The most distinctive feature of this site is an aspartate in one of the target's loops, a negative charge close to helices that offer mostly leucines and other uncharged side chains. The target is an RNA-binding protein from an unclassified Deinococcus, and the sequence may be only one domain of it. The binder is a nanobody. Every structure and every change in binding described here was computed; none was measured.

Target: AAAAHGFHDPHHVKPGVGEATRVFLRRRPAHLILRGENHPDTLHLLTLARQSGVPVTTQADLPYLAVATIAGGAE

Starting nanobody: QVQLVESGGGLVQAGGSLRLSCGASGTISSFVVIGWYRQASGKQRELVASIIFYDILLYADSVKGRFTISRDNAKNTVYLQMNSLKPEDTAVYYCKAQRFRGDPLYAYWGQGTQVTVSS

Predicted starting complex, target first:
């Protein structure tokens, strides 16, 4: 059976602007983490998150411009 | 290498309309995020409208129902139809195209076109 887990492990962390954008298009992420809220290359992610109710956290030392997390669940 | 050139800006009275065009020197069909951003004097750049992954349209709440983004892949052109313009729409409007071929991110910006809406 597909393992359903809403836990934070490496398989549920999607680093990078491209991967984060793909998550939004396939499903609703659990969280969006941005290096900065006003970075031009992630404004579409911020807009998507705000309009879909996805929590956004800013982390200035993030090694990627954006990271999305997903909850465990069915594929 | 892609170059983006905006046109169609200008001075218009409140309530009026403008259509912005963004022409590309290379194909835009491979770009995952393409659209329009604006920056008013003294403010941060904000998303206005974007086409994501071919057909998903994203609009800022402040422009929904008034602005329409579209593209013509054969002409390598993206358009922003702006209706019912308000003084708060005054800004420099930028075209942007992003692709996600691996990381790092590849993004291209135009030089911008001024839109001024007078009362």
């Amino acid at each position: 059976a597909a393992a359903a887990h809403g836990f934070h492990d490496p398989h549920h962390v999607k680093p990078g602007v491209g991967e984060a954008t793909r998550v939004f298009l396939r499903r609703r992420p659990a969280h969006l983490i941005l290096r900065g809220e006003n970075h031009p290359d992630t404004l579409h992610l911020l807009t998507l998150a705000r309009q879909s109710g996805v929590p956004v956290t800013t982390q200035a030392d993030l090694p990627y411009l954006a990271v999305a997390t997903i909850a465990g669940g069915a594929e | 290498q892609v170059q983006l050139v905006e046109s169609g800006g200008g001075l218009v009275q409140a309530g009026g309309s403008l259509r912005l065009s963004c022409g590309a020197s290379g194909t835009i069909s491979s770009f995952v995020v393409i659209g329009w951003y604006r920056q008013a004097s003294g403010k941060q750049r904000e998303l206005v409208a974007s086409i994501i992954f071919y057909d998903i349209l994203l609009y800022a709440d402040s422009v929904k129902g008034r602005f329409t983004i579209s593209r013509d892949n054969a002409k390598n052109t993206v358009y922003l139809q702006m209706n019912s313009l308000k003084p708060e729409d005054t800004a420099v409007y930028y075209c942007k195209a992003q692709r996600f071929r691996g990381d790092p991110l590849y993004a291209y910006w135009g030089q911008g076109t001024q839109v001024t809406v007078s009362s």

That aspartate is Asp41. Residues are numbered sequentially along each chain. In the starting model, the binder's Lys96, in CDR3, formed a salt bridge with Asp41 and hydrogen-bonded to the backbone of the target's Pro40. Phe100, also in CDR3, sat against Val17, Gly18 and Thr21. From CDR2, Phe53 and Ile56 reached Leu25, while Leu58 lay among His44, Thr47 and Leu48.

## Round 1: Ala107Met

The substitution Ala107Met, in CDR3, was predicted to diminish binding by a large margin, so Ala107 stayed. The alanine had made only slight contact with the target's Asp41. With methionine, the model gave no placement reliable enough to read contacts from. One inference is that a long, nonpolar side chain suits a charged neighbor poorly.

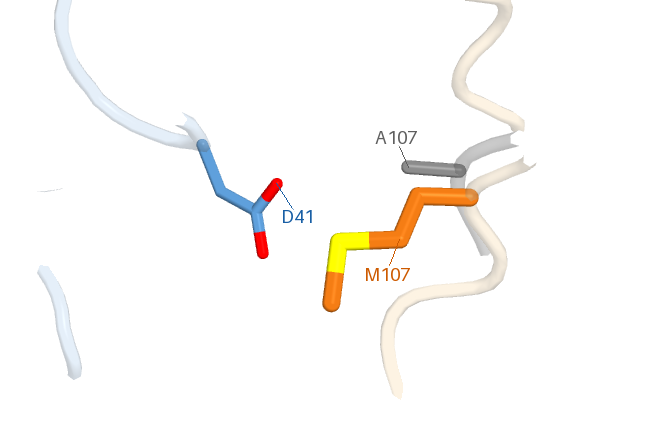
Close-up of Ala107Met near the target's Asp41, with the old side chain in gray, the new one in orange and the target in blue. The close-ups each come from a single predicted structure, whose polar contacts are dashed; the description keeps to bonds found in a majority of the models.

## Round 2: Arg101Glu/Ala107Ser

Arg101Glu and Ala107Ser, both in CDR3, together brought a large predicted gain. Both were carried forward in the best design so far. Residue 101 had no steady contact with the target before or after. Ser107 gained a hydrogen bond to Asp41, which alanine's side chain could not make. That bond may have helped, but the pair was never separated.

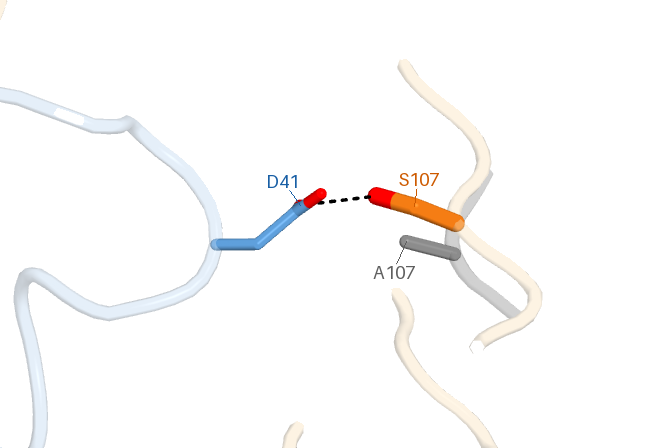
Close-up of Ala107Ser near the target's Asp41.

## Round 3: Tyr59Gln/Lys96Phe

Tyr59Gln in CDR2 and Lys96Phe in CDR3 were together predicted to destabilize the complex severely, and neither was kept. Tyr59 had hydrogen-bonded to the target's Gln51 through its backbone, and Lys96 had held Asp41 and the Pro40 backbone. The new model was too uncertain to show what replaced these contacts. Phenylalanine has no charge to pair with Asp41, a likely part of the loss.

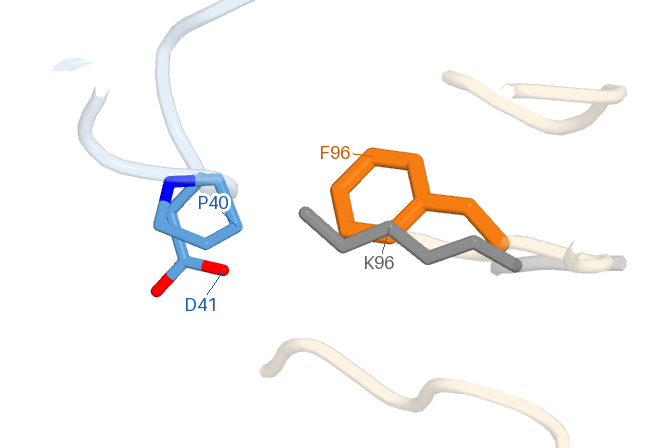
Close-up of Lys96Phe near the target's Pro40 and Asp41.

## Round 4: Leu58Phe/Ser107Arg

This round paired Leu58Phe, in CDR2, with Ser107Arg, in CDR3. The result was a large predicted loss, and the best design so far stood. Leu58 had nestled against His44, Thr47 and Leu48, and Ser107 had hydrogen-bonded to Asp41. No trustworthy arrangement emerged for either newcomer. Both are bulkier than what they replaced, so crowding is a possible cause.

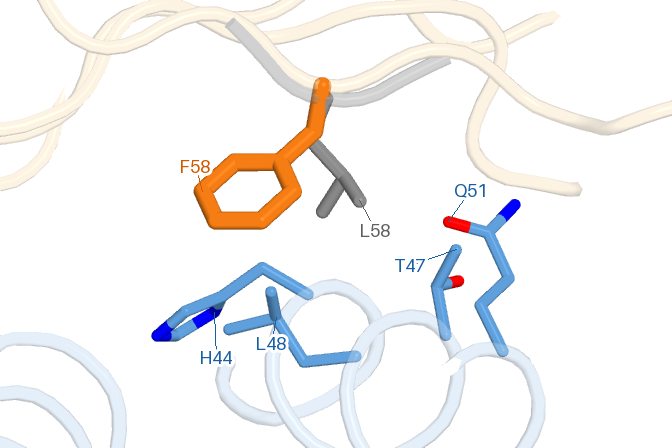
Close-up of Leu58Phe, laid onto the earlier design's pose, with the target's His44, Thr47, Leu48 and Gln51.

## Round 5: Ile56Asn

Ile56Asn, a single substitution in CDR2, was predicted to boost binding, and Asn56 was carried forward. Isoleucine had rested against the target's Leu25, and asparagine did the same. The contacts therefore do not explain the gain; they show only that a polar side chain was tolerated here.

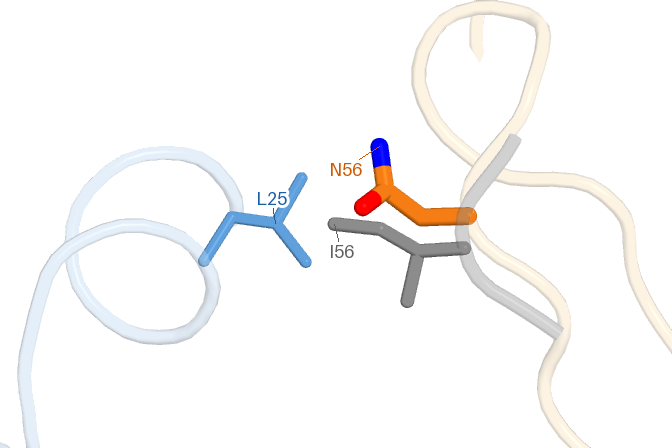
Close-up of Ile56Asn near the target's Leu25.

## Round 6: Asp103Glu/Pro104Tyr

Asp103Glu and Pro104Tyr, neighbors in CDR3, were together predicted to diminish binding greatly, and both were dropped. Neither position had steady contact with the target, before or after. The differences lay nearby: Lys96 lost its salt bridge with Asp41, and Phe100 left Val17 for Arg22. The pair may have acted indirectly, by disturbing the rest of CDR3.

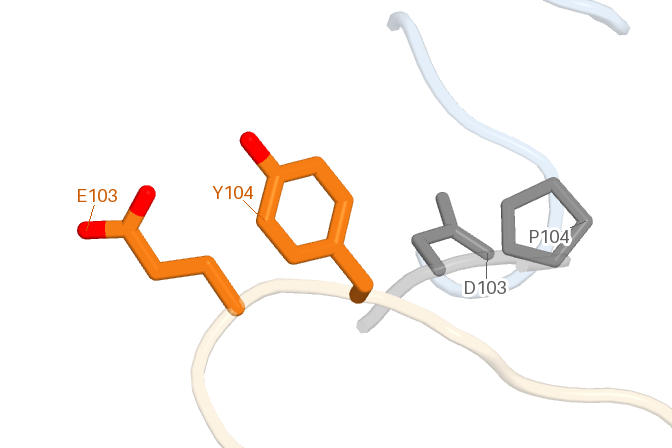
Close-up of Asp103Glu and Pro104Tyr, with the old binder laid onto the new pose.

## Round 7: Leu58Trp/Ser107Thr

Leu58Trp in CDR2 and Ser107Thr in CDR3 produced a large predicted loss, leaving the best design so far unchanged. Thr107 kept the hydrogen bond to Asp41. Trp58 kept Thr47 but lost His44 and Leu48, and the whole pose shifted, with Asn56 leaving Leu25. Tryptophan's size is a plausible reason, though the two substitutions were not tested apart.

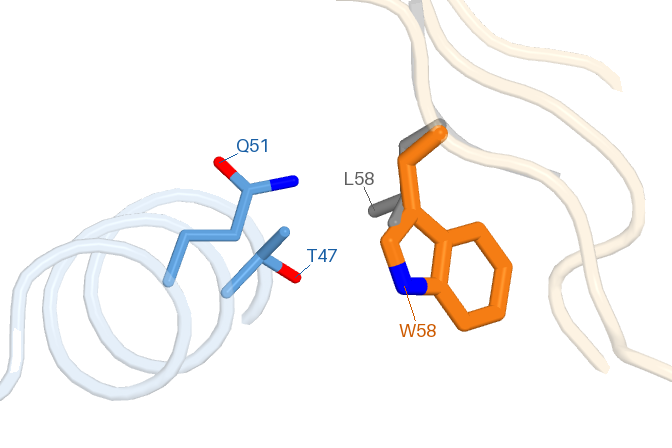
Close-up of Leu58Trp, with the old binder laid onto the new pose, near the target's Thr47 and Gln51.

## Round 8: Asp103Thr

Asp103Thr, alone in CDR3, was predicted to destabilize the complex by a large margin, and Asp103 was retained. Neither side chain had steady contact with the target. Phe100 again gave up Val17 for Arg22, and Lys96 lay less closely against Asp41. As in round 6, the effect looks indirect, and the contacts do not show its origin.

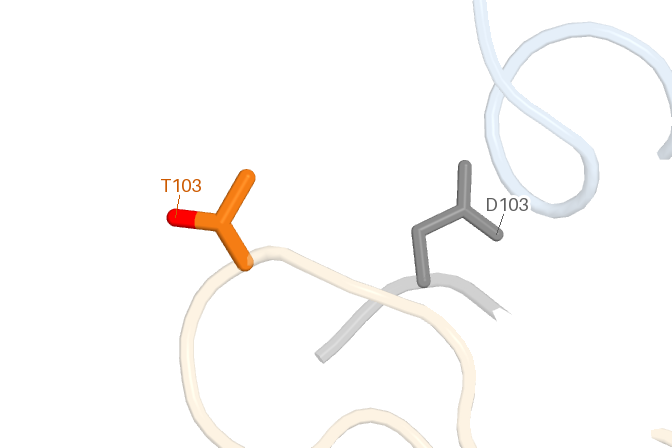
Close-up of Asp103Thr, with the old binder laid onto the new pose.

## Round 9: Asn56Gln/Pro104Ala

Asn56Gln in CDR2 and Pro104Ala in CDR3 gave a large predicted loss, and neither was adopted. Gln56 lost the contact with Leu25 that Asn56 had made, while Ala104 came only marginally near Arg22. Phe53 also let go of Thr21 and Arg22, and Leu58 of His44. Which substitution caused this cannot be told.

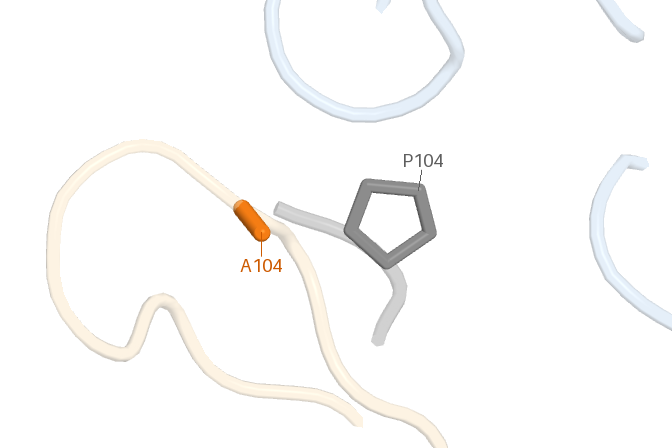
Close-up of Pro104Ala, with the old binder laid onto the new pose.

## Round 10: Tyr59Gln/Pro104Trp

Tyr59Gln, in CDR2, was tried with Pro104Trp, in CDR3. Binding was predicted to diminish greatly, and both were discarded. The backbone hydrogen bond from residue 59 to Gln51 disappeared, as did the one from the binder's Asp61 to Gln51. Trp104 found no steady contact of its own. Gln98 gained a hydrogen bond to His44, evidently too little to compensate.

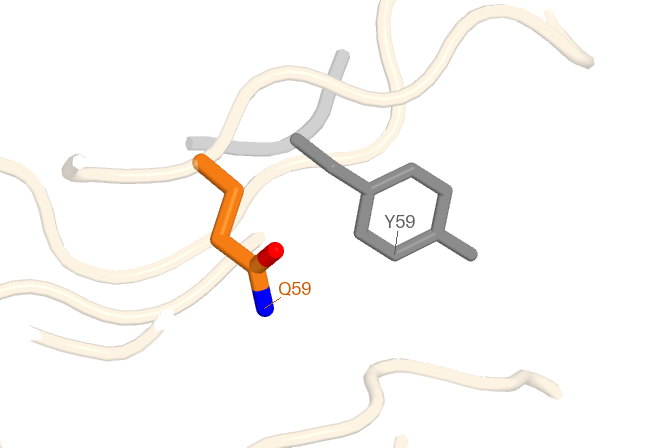
Close-up of Tyr59Gln.

## Round 11: Ser107Val

Ser107Val, a single CDR3 substitution, was a predicted loss, though not among the largest, and Ser107 remained. Valine still touched Asp41 but could not hydrogen-bond through its side chain. Lys96 lost its salt bridge with the same aspartate. A nonpolar group appears to be a poor partner for this charge.

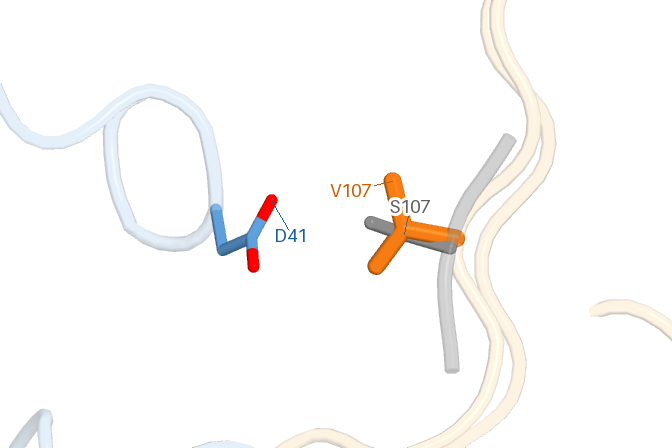
Close-up of Ser107Val near the target's Asp41.

## Round 12: Asp103Thr/Leu105Thr

Asp103Thr returned, now joined by Leu105Thr, also in CDR3. Together they were predicted to stabilize the complex, and both were carried forward. Thr103 reached the target's Tyr64. Thr105 met Val17 and Asp41, where Leu105 had held no steady contact in the best design so far. Threonine's mix of methyl and hydroxyl may suit such mixed surroundings. Asp103Thr had failed alone, so the gain depended on the new context; Leu105Thr alone was not tested.

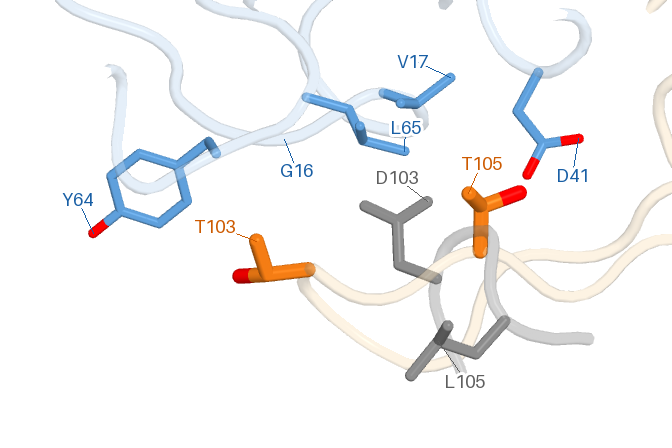
Close-up of Leu105Thr and Asp103Thr, with the old binder laid onto the new pose, near the target's Gly16, Val17, Asp41, Tyr64 and Leu65.

## Round 13: Leu58Ser/Lys96Glu

Leu58Ser in CDR2 and Lys96Glu in CDR3 made for a large predicted loss, and neither was kept. The model could not place the changed binder with confidence. Glutamate would put a negative charge where lysine had paired with Asp41, so repulsion is a reasonable inference. Serine also offers far less nonpolar surface than Leu58.

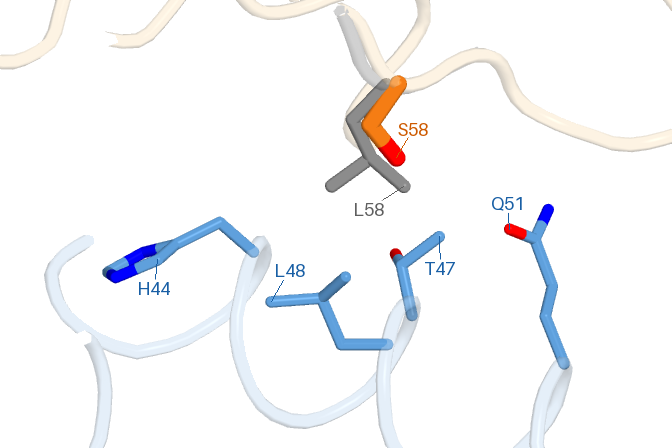
Close-up of Leu58Ser, laid onto the earlier design's pose, with the target's His44, Thr47, Leu48 and Gln51.

## Round 14: Phe53Tyr/Phe100Tyr

Phe53Tyr, in CDR2, and Phe100Tyr, in CDR3, were together predicted to diminish binding, and the phenylalanines stayed. Tyr53 kept Thr21, Arg22 and Leu25 and added a hydrogen bond to Arg22; Tyr100 kept Val17 and Gly18. Thr105, however, lost Val17. These contacts do not clearly account for the loss.

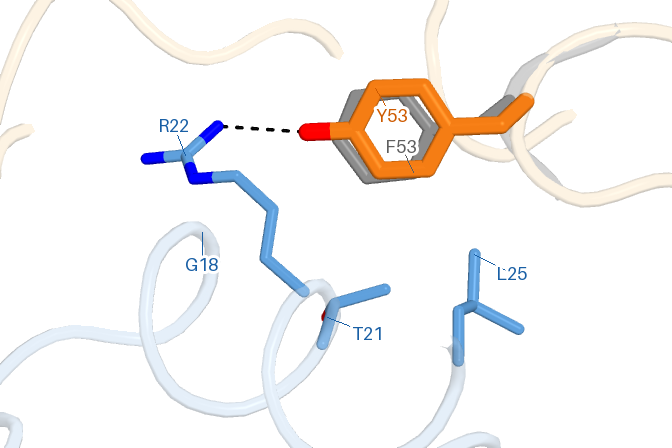
Close-up of Phe53Tyr near the target's Gly18, Thr21, Arg22 and Leu25.

## Round 15: Val32Asp/Asp55Glu

Val32Asp in CDR1 and Asp55Glu in CDR2 were predicted to leave binding about level, and they were not carried forward. Neither position had steady contact with the target in either version, which fits the flat result. Phe100 regained Thr21, without evident benefit.

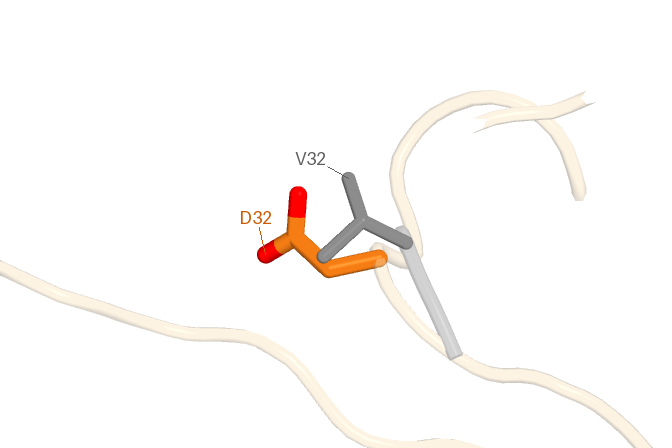
Close-up of Val32Asp.

## Round 16: Asn56Met/Leu58Ser

Asn56Met and Leu58Ser, both in CDR2, were predicted to destabilize the complex severely, and both were rejected. Asn56 had touched Leu25, and Leu58 had covered His44, Thr47 and Leu48. No dependable pose showed what became of them. Loss of leucine's nonpolar surface may again have contributed.

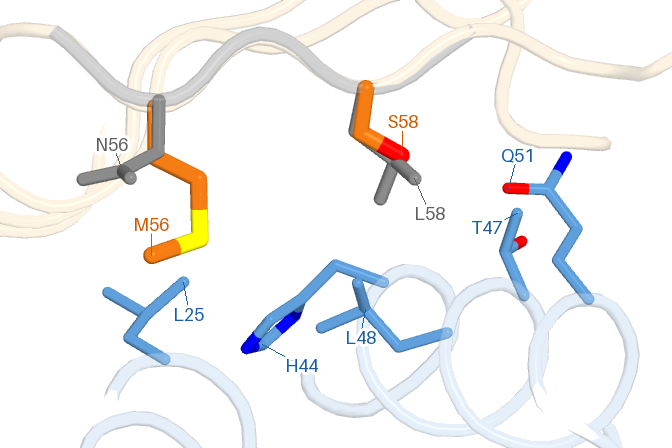
Close-up of Leu58Ser and Asn56Met, laid onto the earlier design's pose, with the target's Leu25, His44, Thr47, Leu48 and Gln51.

## Round 17: Leu58Arg/Phe100Leu

Leu58Arg in CDR2 and Phe100Leu in CDR3 brought a large predicted loss, and neither was retained. Arginine would place a charge beside Leu48, while leucine lacks the aromatic ring that Phe100 had set against Val17 and Gly18. Either could have hurt; the model was too unsure to say.

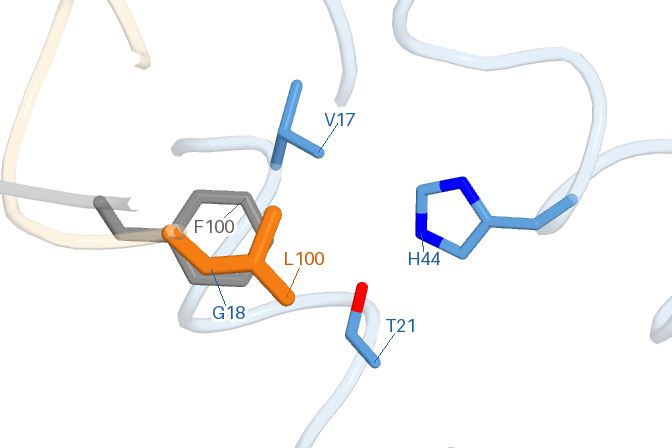
Close-up of Phe100Leu near the target's Val17, Gly18, Thr21 and His44.

## What this target wants

The best design overall came from round 12. It carries Ile56Asn, Arg101Glu, Asp103Thr, Leu105Thr and Ala107Ser, and its predicted gain over the start was large.

Final nanobody: QVQLVESGGGLVQAGGSLRLSCGASGTISSFVVIGWYRQASGKQRELVASIIFYDNLLYADSVKGRFTISRDNAKNTVYLQMNSLKPEDTAVYYCKAQRFEGTPTYSYWGQGTQVTVSS

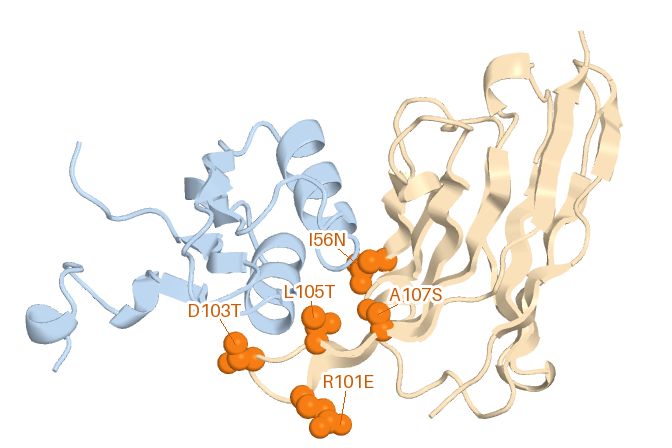
The whole final complex, target in pale blue and binder in pale orange, with the side chains that differ from the start as orange spheres.

Around Asp41, the predictions favor a positive charge at position 96 and a small hydroxyl at 107. Phenylalanine and glutamate at 96 failed, though always with partners. At 107, methionine and valine lost on their own; arginine and threonine lost only in pairs, so threonine remains unsettled.

Against His44, Thr47 and Leu48, they favor leucine at 58: phenylalanine, tryptophan, serine and arginine all came with large losses, each time beside another substitution. Asparagine is favored at 56, where glutamine and methionine fared badly in pairs. Phenylalanines at 53 and 100 are the safer choice, on thinner evidence.

In CDR3, threonines at 103 and 105 are favored together, not Asp103Thr alone. Pro104 is best left in place, since every pair that changed it lost heavily, as did both pairs that changed Tyr59. Val33, Tyr37, Leu47 and Ile52 also line the modelled interface with nonpolar or aromatic surface, but they were never varied, so their importance is inferred from contacts alone.